# Side-chain swaps in a minibinder against an Acinetobacter acetyltransferase

The target is an acetyltransferase (GNAT) family protein from Acinetobacter puyangensis.

Target sequence: MDTTSKFSLDASFDVKILSDDDFEEFPEIIDFVIASRQQLFPMLDHCQLPEDLLYFDDTFISTKSGCFIRIRSQQALVAVAGFKAYDFRFQHLNIQPNATVELVKLYVSPQYRRMGIAQYLVNELKTIARQRKINNLYLHTHPFLPGAQAFWLRQGFKLIHQDTDPIWRTLHMLYPLNAT

Starting binder sequence: MRVRVRVRQLRPVKEEDRKRAERALKVYLERGYLSDMLTEQGKKNLERFKRLLEKYGYEVEVV

Predicted complex (target, then binder):
């Protein structure tokens, strides 16, 4: 028997899965994501948008392989997460060429951490991906991000490969959505 | 390259809306979210940018 804890957020949190109608929020959301990147990866240049944010609508909104969720408290952004089509760029990973999405942009503002918000977002993304008949969730993270690997392991992701370069040591993780 | 626009204030603008317009200008123009105008996404983004700035009290003209 799979023991899955259900999280419900306090009613004061405004949760939204972004759609085409929410375009007025996109500048604020993109700016929030860039700010979170600056916090997590201060060694990188953040002046220009990465490709997935540059094409935010095509990547996250107007395709079945995309999803983006944002959470507000009292109208302020407090957390985000999304998924996008996985491009299979790491050919050495044992991932079948089935419908796979890459979980990205998970961030919770420091003031709202340890309230189950990150787990809530991951559970919502899993539910949406299953409804869209997606077969796998892929993600990557890094050993230098405190607590990240442990969190993803608790969400049921499995480590499938760790890169050996001296800088990033990227952890590649997978969650099969079609449990057998 | 980057899309060039002319922005004109249409009316007195509340501080809250001015800040929202400044963020939209930063994201759409400085960070390049108003991308390739030949794509359907680029045309859509331009229309959204104009509507958003108008809501905040600004007119946008592509030059």
């Amino acid at each position: 028997m799979d023991t899955t804890s259900k999280f419900s957020l306090d009613a004061s949190f405004d949760v939204k899965i972004l759609s085409d109608d929410d375009f007025e929020e996109f500048p604020e959301i993109i700016d929030f994501v860039i700010a979170s990147r600056q916090q997590l990866f201060p060694m990188l240049d953040h002046c220009q948008l990465p490709e997935d944010l540059l094409y935010f609508d095509d990547t996250f909104i107007s395709t079945k392989s995309g999803c983006f969720i944002r959470i507000r408290s009292q109208q302020a952004l407090v957390a985000v997460a999304g998924f996008k089509a996985y491009d299979f760029r790491f050919q050495h990973l044992n991932i079948q060429p089935n419908a796979t999405v890459e979980l990205v942009k998970l961030y919770v503002s420091p003031q709202y951490r340890r309230m189950g918000i990150a787990q809530y977002l991951v559970n919502e993304l899993k539910t949406i991906a299953r409804q869209r008949k997606i077969n796998n969730l892929y993600l990557h993270t890094h050993p230098f991000l405190p607590g990240a690997q442990a969190f993803w392991l608790r969400q049921g992701f499995k480590l499938i490969h760790q890169d050996t370069d001296p800088i990033w040591r990227t952890l590649h993780m997978l969650y099969p959505l079609n449990a057998t | 390259m980057r899309v060039r626009v002319r922005v004109r204030q249409l009316r007195p603008v509340k501080e809250e809306d001015r800040k929202r317009a400044e963020r939209a200008l930063k994201v759409y123009l400085e960070r390049g979210y108003l991308s390739d105008m030949l794509t359907e996404q680029g045309k859509k983004n331009l229309e959204r940018f104009k509507r958003l700035l108008e809501k905040y009290g600004y007119e946008v003209e592509v030059v």

All structures, and all judgments of whether a swap strengthens, weakens or preserves binding, are computed rather than measured.

## Design 1: S35R

Binder S35 lies in the loop between the two interface helices and only grazes target L54 and Y55. Per the calculations, S35R appears to boost binding, and this design becomes the parent, the best so far and the base for further swaps.

R35 rests against both residues and forms a salt bridge with target D57, while binder Q41 eases away from target D58. Arginine probably suits this spot because its long stem covers nonpolar surface while its charged tip reaches a carboxylate.

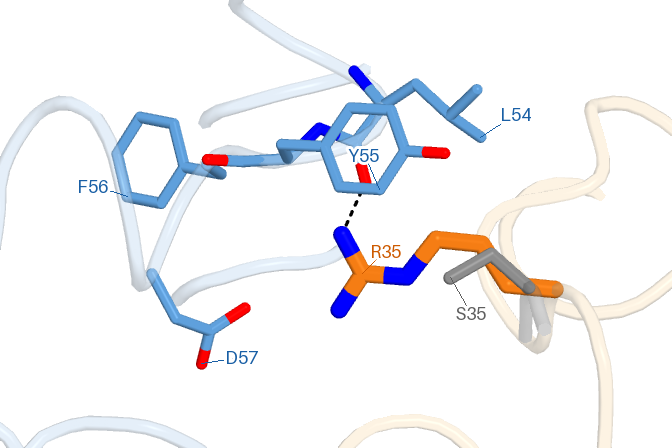
S35R beside target L54, Y55, F56 and D57, with the old side chain gray, the new one orange and target residues blue. Here and below, any dashes link polar atoms that lie close in one sampled model; the description keeps to bonds found in a majority of the models.

## Design 2: R31Y

Binder R31, in helix 1, hydrogen-bonds to the backbone of target H46 and lies against target L49. In our computational screen, R31Y is predicted to weaken binding sharply, and the parent stays.

The variant cannot be placed reliably on the target. A rigid tyrosine ring may be unable to reproduce the backbone bond that flexible arginine makes.

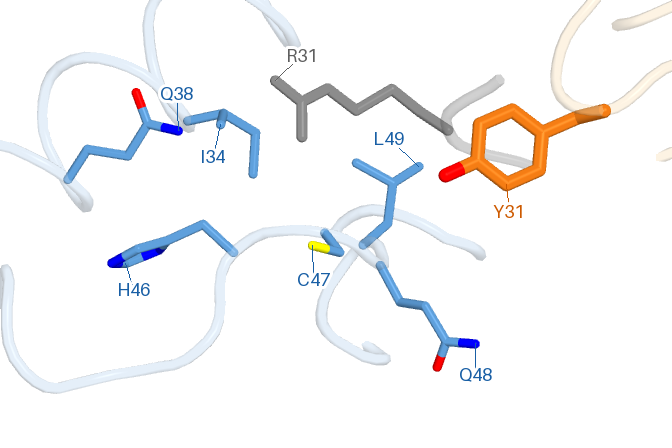
R31Y overlaid on the parent's pose, near target H46, C47 and L49.

## Design 3: R31Y+Q41K

Binder R31 engages target H46 and L49, while binder Q41, in helix 2, touches target D57. After R31Y+Q41K, the binder is expected to show a large loss in affinity relative to the parent.

No dependable complex emerges. Since R31Y alone is enough for a large loss, the result says little about Q41K, except that it offers no rescue.

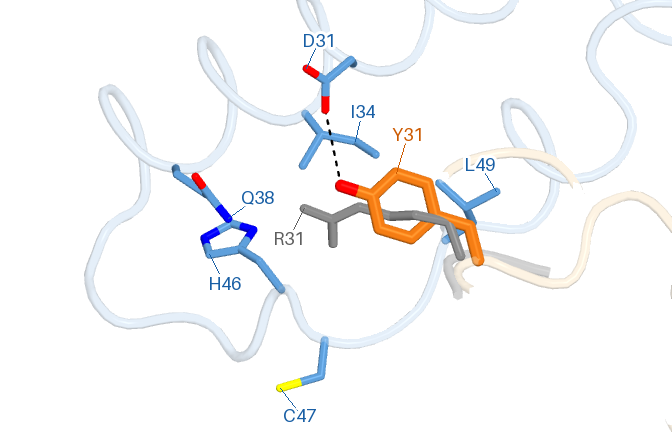
R31Y near target I34, H46, C47 and L49.

## Design 4: R35G+R48S

Binder R35 contacts target L54, Y55 and D57. Binder R48, in helix 2, forms salt bridges with target D20 and D57, hydrogen-bonds to the D20 backbone and leans on target F23. The R35G+R48S variant is predicted to be a far weaker binder than the parent.

Its position on the target is uncertain. Stripping two long, positive side chains from an acidic interface is a plausible cause, though their contributions cannot be separated.

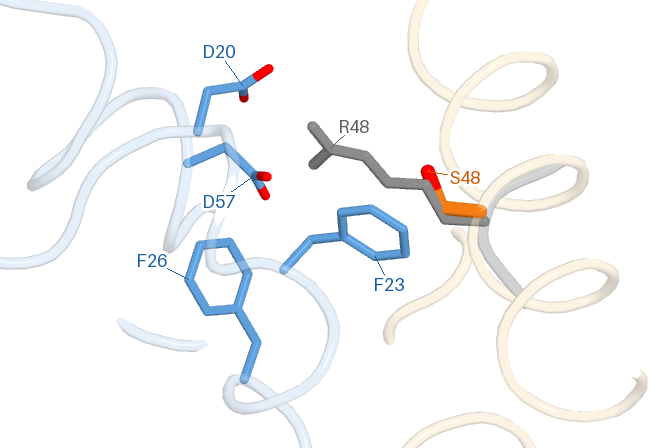
R48S overlaid on the parent's pose, near target D20, F23 and D57.

## Design 5: R23K+R51M

Binder R23, in helix 1, touches target P27 and E28 and pairs with target D31. Binder R51, in helix 2, rests on target F23. The predicted binding outlook for R23K+R51M is likely neutral, and neither swap is kept.

K23 retains the arginine's contacts, salt bridge included, suggesting that either positive residue can serve. M51 only brushes F23. Binder L52 trades target P27 for F23, and binder Y56 gains a hydrogen bond to target E24, so small gains and losses may cancel.

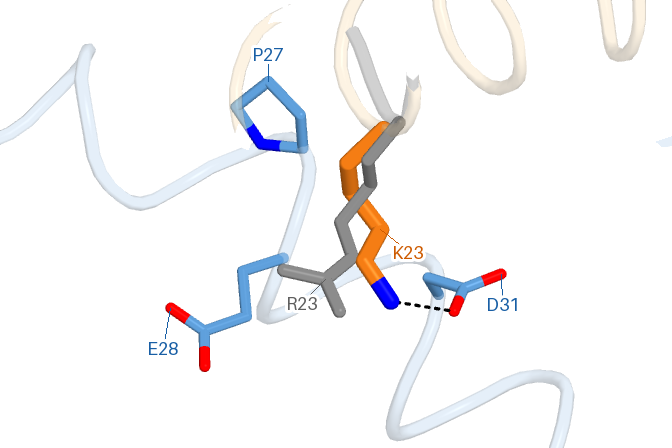
R23K beside target P27, E28 and D31.

## Design 6: Y28F+K55R

Binder Y28, in helix 1, sits against target P27, and binder K55, in helix 2, forms a salt bridge with target E24. Per the calculations, Y28F+K55R appears to compromise binding severely.

No trustworthy bound structure is available to explain why. Both swaps are conservative, preserving the ring and the charge, so the tyrosine hydroxyl, the shape of lysine or both may matter.

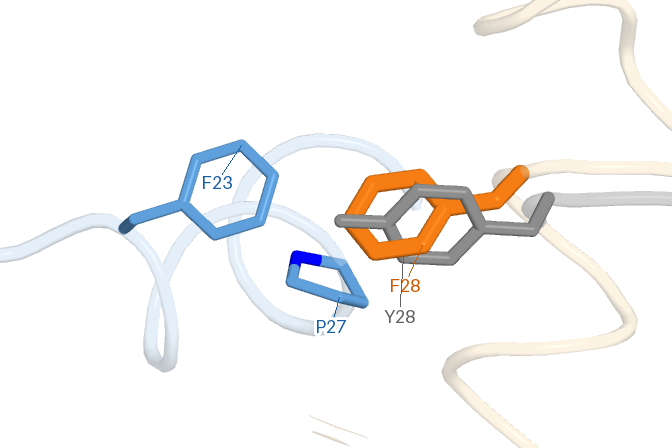
Y28F beside target F23 and P27.

## Design 7: V27R+L52F

Binder V27, in helix 1, nestles against target P27 and I30, and binder L52, in helix 2, meets target E24 and P27. In our computational screen, V27R+L52F is predicted to weaken binding greatly.

The model finds no convincing arrangement. Both swaps add bulk around target P27, and one puts a charge on nonpolar surface, so either could disrupt the fit.

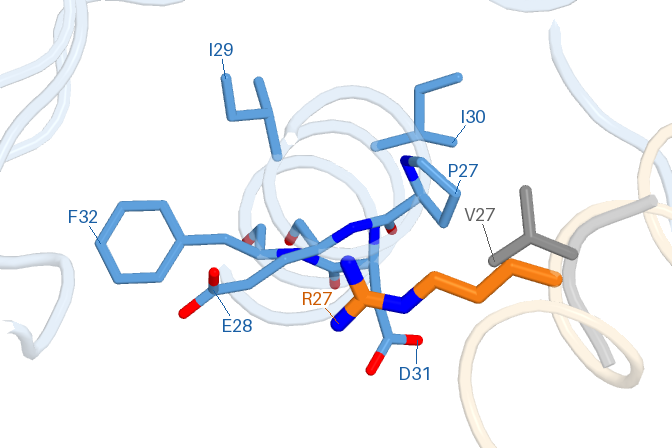
V27R overlaid on the parent's pose, near target P27, I30 and D31.

## Design 8: M37P+L53M

Binder M37, in the loop, and binder L53, in helix 2, make no consistent contact with the target. After M37P+L53M, the binder is expected to show a gain in affinity over the parent, and both swaps are carried forward.

Neither new residue steadily touches the target, and binder Q41 loses its packing against target D57, so the contacts do not explain the gain. Proline might stiffen the loop, or methionine might adjust the binder's internal packing.

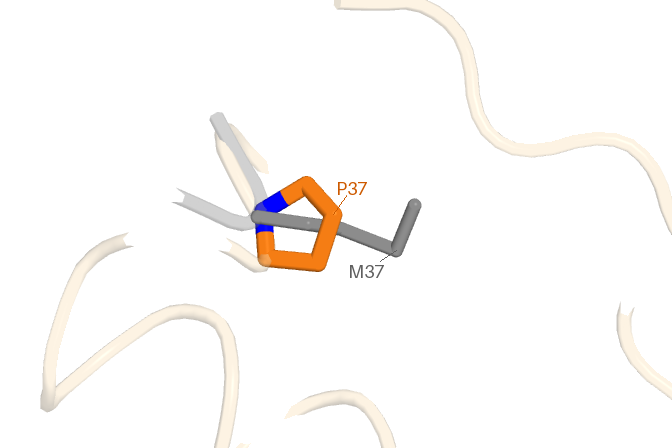
M37P, with no target residue near enough to be drawn.

## Design 9: Y28T+R48K

Binder Y28 touches target P27, while binder R48 engages target D20, F23 and D57. The predicted binding outlook for Y28T+R48K is strongly negative, and the parent is retained.

The bound geometry is unresolved. Threonine lacks the ring's broad surface, and lysine keeps the charge without arginine's spread of hydrogen-bond donors. Either difference could be responsible.

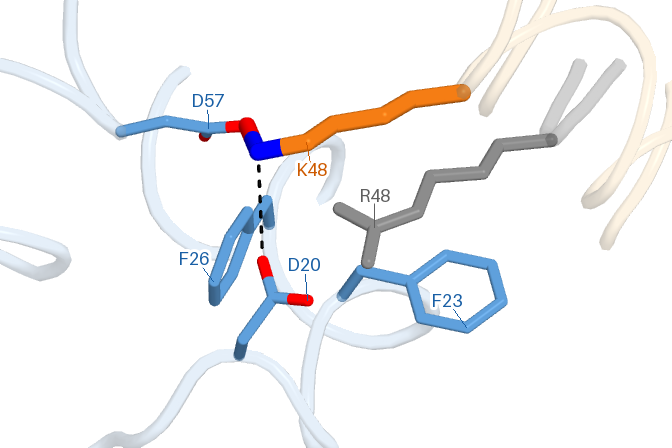
R48K near target D20, F23 and D57.

## Design 10: L52I+K55P

Binder L52 lies against target E24 and P27, and binder K55 pairs with the same glutamate. Per the calculations, L52I+K55P appears to impair binding heavily.

No reliable placement is found. Proline removes the charge and may distort helix 2, while isoleucine branches closer to the backbone than leucine and may fit less well.

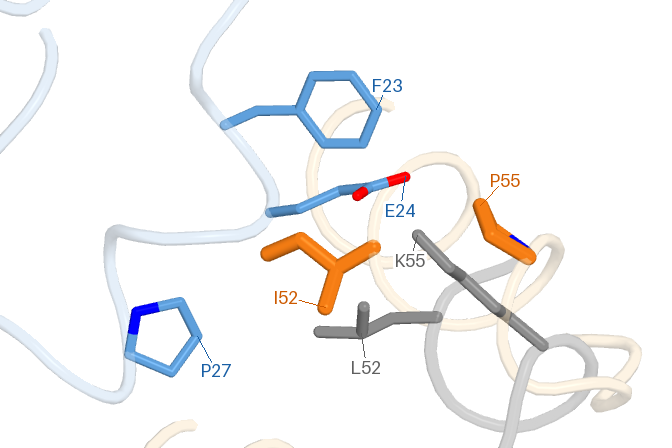
L52I+K55P beside target F23, E24 and P27.

## Design 11: R48L

Binder R48 combines polar bonds to target D20 and D57 with packing against target F23. In our computational screen, R48L is predicted to weaken binding sharply.

The modelled complex is uncertain, but this single swap shows that the position matters in its own right. Leucine could offer F23 a nonpolar partner, which suggests that the missing features are arginine's reach, charge and hydrogen bonding.

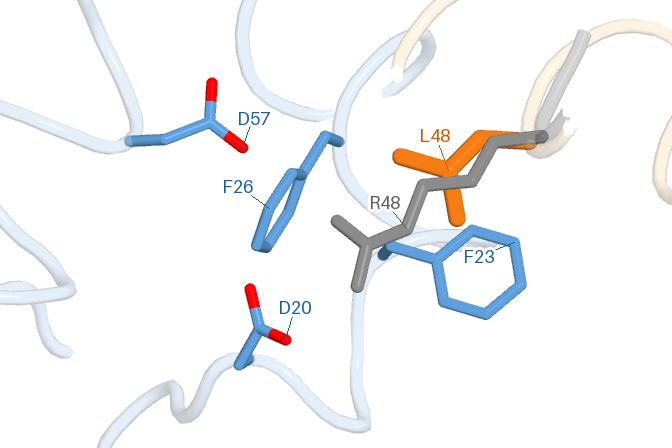
R48L overlaid on the parent's pose, near target D20, F23 and D57.

## Design 12: Q41K+R51F

In the current parent, binder Q41 only skims target D57 and D58, and binder R51 has little contact with target F23. After Q41K+R51F, the binder is expected to gain affinity, and this design becomes the parent.

K41 forms a salt bridge with target D58, and both F51 and binder L52 settle against target F23. Target D57 loses a hydrogen bond from binder Y33 and its salt bridge with binder R48. The new charge pair and aromatic packing plausibly outweigh these losses, though neither swap can be credited alone.

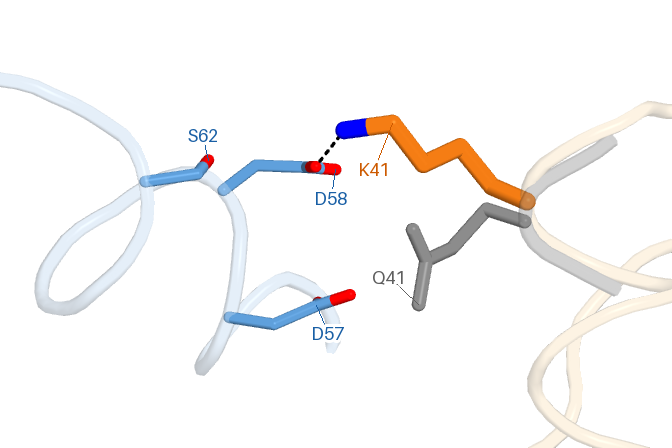
Q41K beside target D57, D58 and S62.

## Design 13: Y28E+Y33S

Binder Y28 meets target P27, and binder Y33, in the loop, lies across target I30, L54 and F56. The Y28E+Y33S variant is predicted to bind far more weakly than the parent.

It has no well-defined bound position. Losing both rings probably leaves nonpolar target surface uncovered, and the added glutamate may also be repelled by this acidic face.

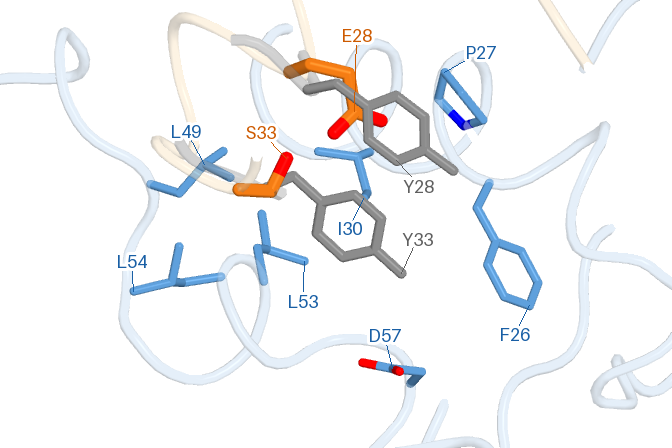
Y28E+Y33S overlaid on the parent's pose, near target P27, I30 and L54.

## Design 14: R48A

Binder R48 now holds target D20 by both side chain and backbone, and still touches target F23. The predicted binding outlook for R48A is strongly negative.

No credible complex results. Alanine is too short and nonpolar to replace these interactions, so arginine seems important even without its earlier bridge to target D57.

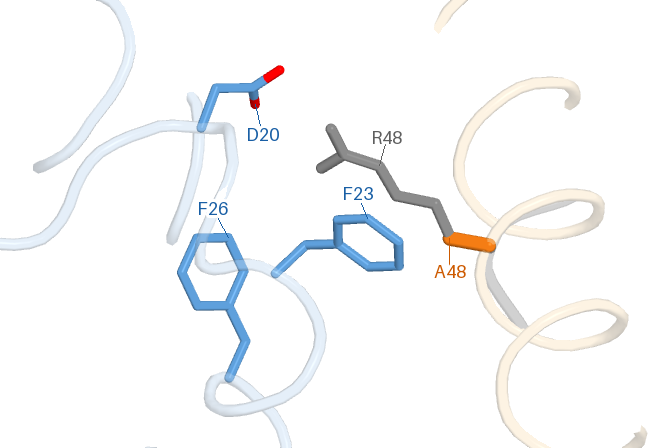
R48A overlaid on the parent's pose, near target D20, F23 and F26.

## Design 15: Y28F+L52K

Binder Y28 contacts target P27, and binder L52 rests against target F23 and E24. Per the calculations, Y28F+L52K appears to compromise binding severely.

The new contacts cannot be assigned with confidence. Lysine might pair with E24 but is probably a poorer neighbor for F23. Y28F also features in design 6, which casts suspicion on the missing hydroxyl without isolating it.

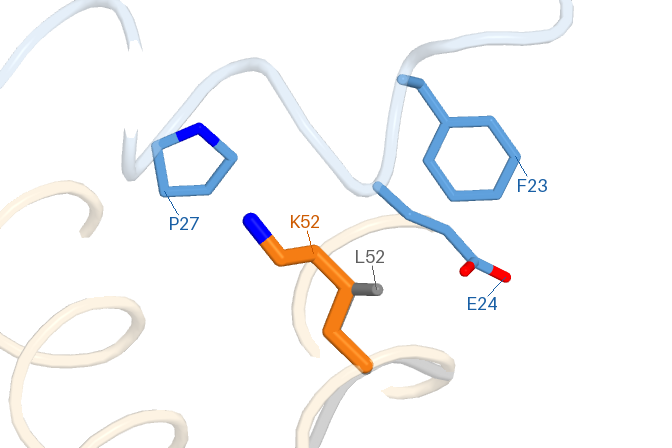
L52K overlaid on the parent's pose, near target F23, E24 and P27.

## Design 16: V27I+R48F

Binder V27 fits against target P27 and I30, while binder R48 engages target D20 and F23. In our computational screen, V27I+R48F is predicted to weaken binding greatly.

The binder's placement is doubtful. Like leucine and alanine, phenylalanine cannot form a salt bridge with D20. That could account for the loss, leaving the effect of V27I unknown.

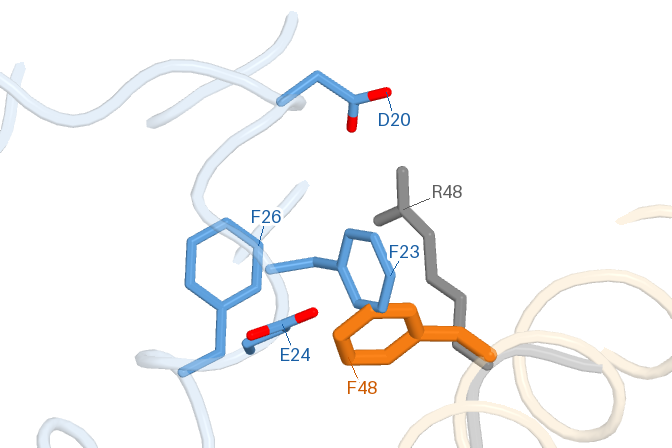
R48F overlaid on the parent's pose, near target D20, F23 and E24.

## Design 17: Y28Q+R48K

Binder Y28 covers target P27, and binder R48 bonds to the side chain and backbone of target D20 while touching target F23. After Y28Q+R48K, the binder is expected to show a large loss in affinity relative to the parent.

Q28 makes no lasting target contact. K48 keeps the salt bridge and the F23 contact but lacks the backbone hydrogen bond. The binder also shifts: its R20 reaches target E28 and D31, its R23 trades target E28 for I30, its K26 loses the bridge to target D31, and its V27 leaves target P27. The ring, the backbone bond or both may keep the helices aligned on the target.

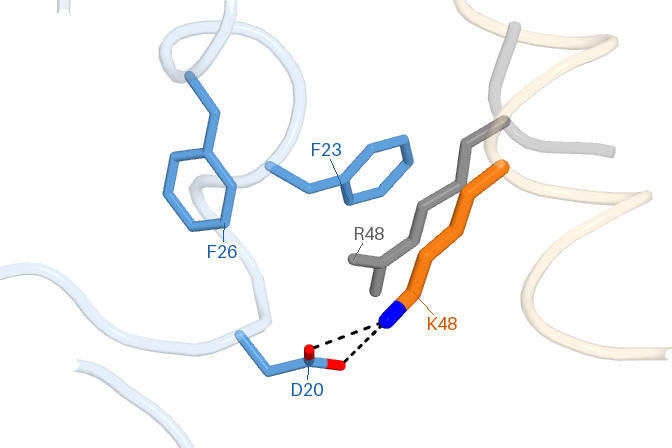
R48K beside target D20, F23 and F26.

## The best design and what the target favors

Design 12 is the best overall. It carries S35R+M37P+Q41K+R51F+L53M, has a confidently modelled interface and is predicted to bind far better than the starting binder.

Final sequence: MRVRVRVRQLRPVKEEDRKRAERALKVYLERGYLRDPLTEKGKKNLERFKFLMEKYGYEVEVV

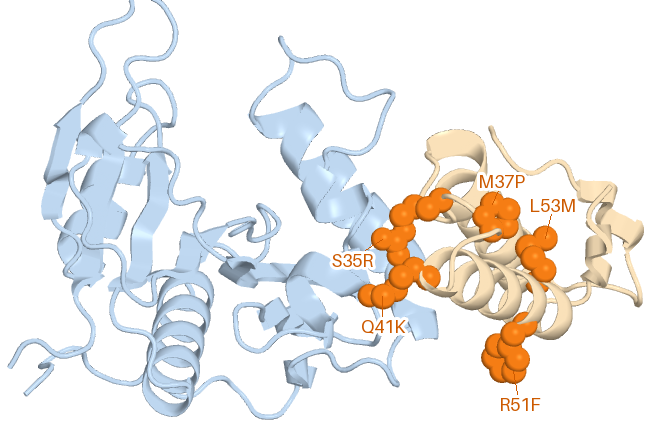
The final complex, with the target pale blue, the binder pale orange and side chains that differ from the start as orange spheres.

The predictions favor a binder that surrounds nonpolar contacts with long, positive side chains. Binder R23 and K26 pair with target D31, binder R35 with target D57 and D58, and binder K41 with target D58. Binder K44 and R48 meet target D20, and binder K55 meets target E24. Single swaps support arginine most directly at binder positions 31, 35 and 48. R31 and R48 both bond to the target's backbone, at H46 and C47 and at D20 respectively, so geometry probably matters alongside charge. Binder position 23 appears to accept lysine too.

For the nonpolar contacts, the predictions favor compact binder V27 against target P27 and I30, binder Y28 on target P27, and binder Y33 across target I30, L54 and F56. Binder F51 and L52 cover target F23. Evidence for these preferences comes only from paired swaps, as does the benefit of binder P37 and M53, which lack steady target contacts.

The predictions argue against replacing binder R48 or putting tyrosine at binder position 31. More tentatively, they disfavor replacing the binder's Y28 or Y33, adding bulk or charge at its positions 27 and 52, and placing proline at position 55 in helix 2.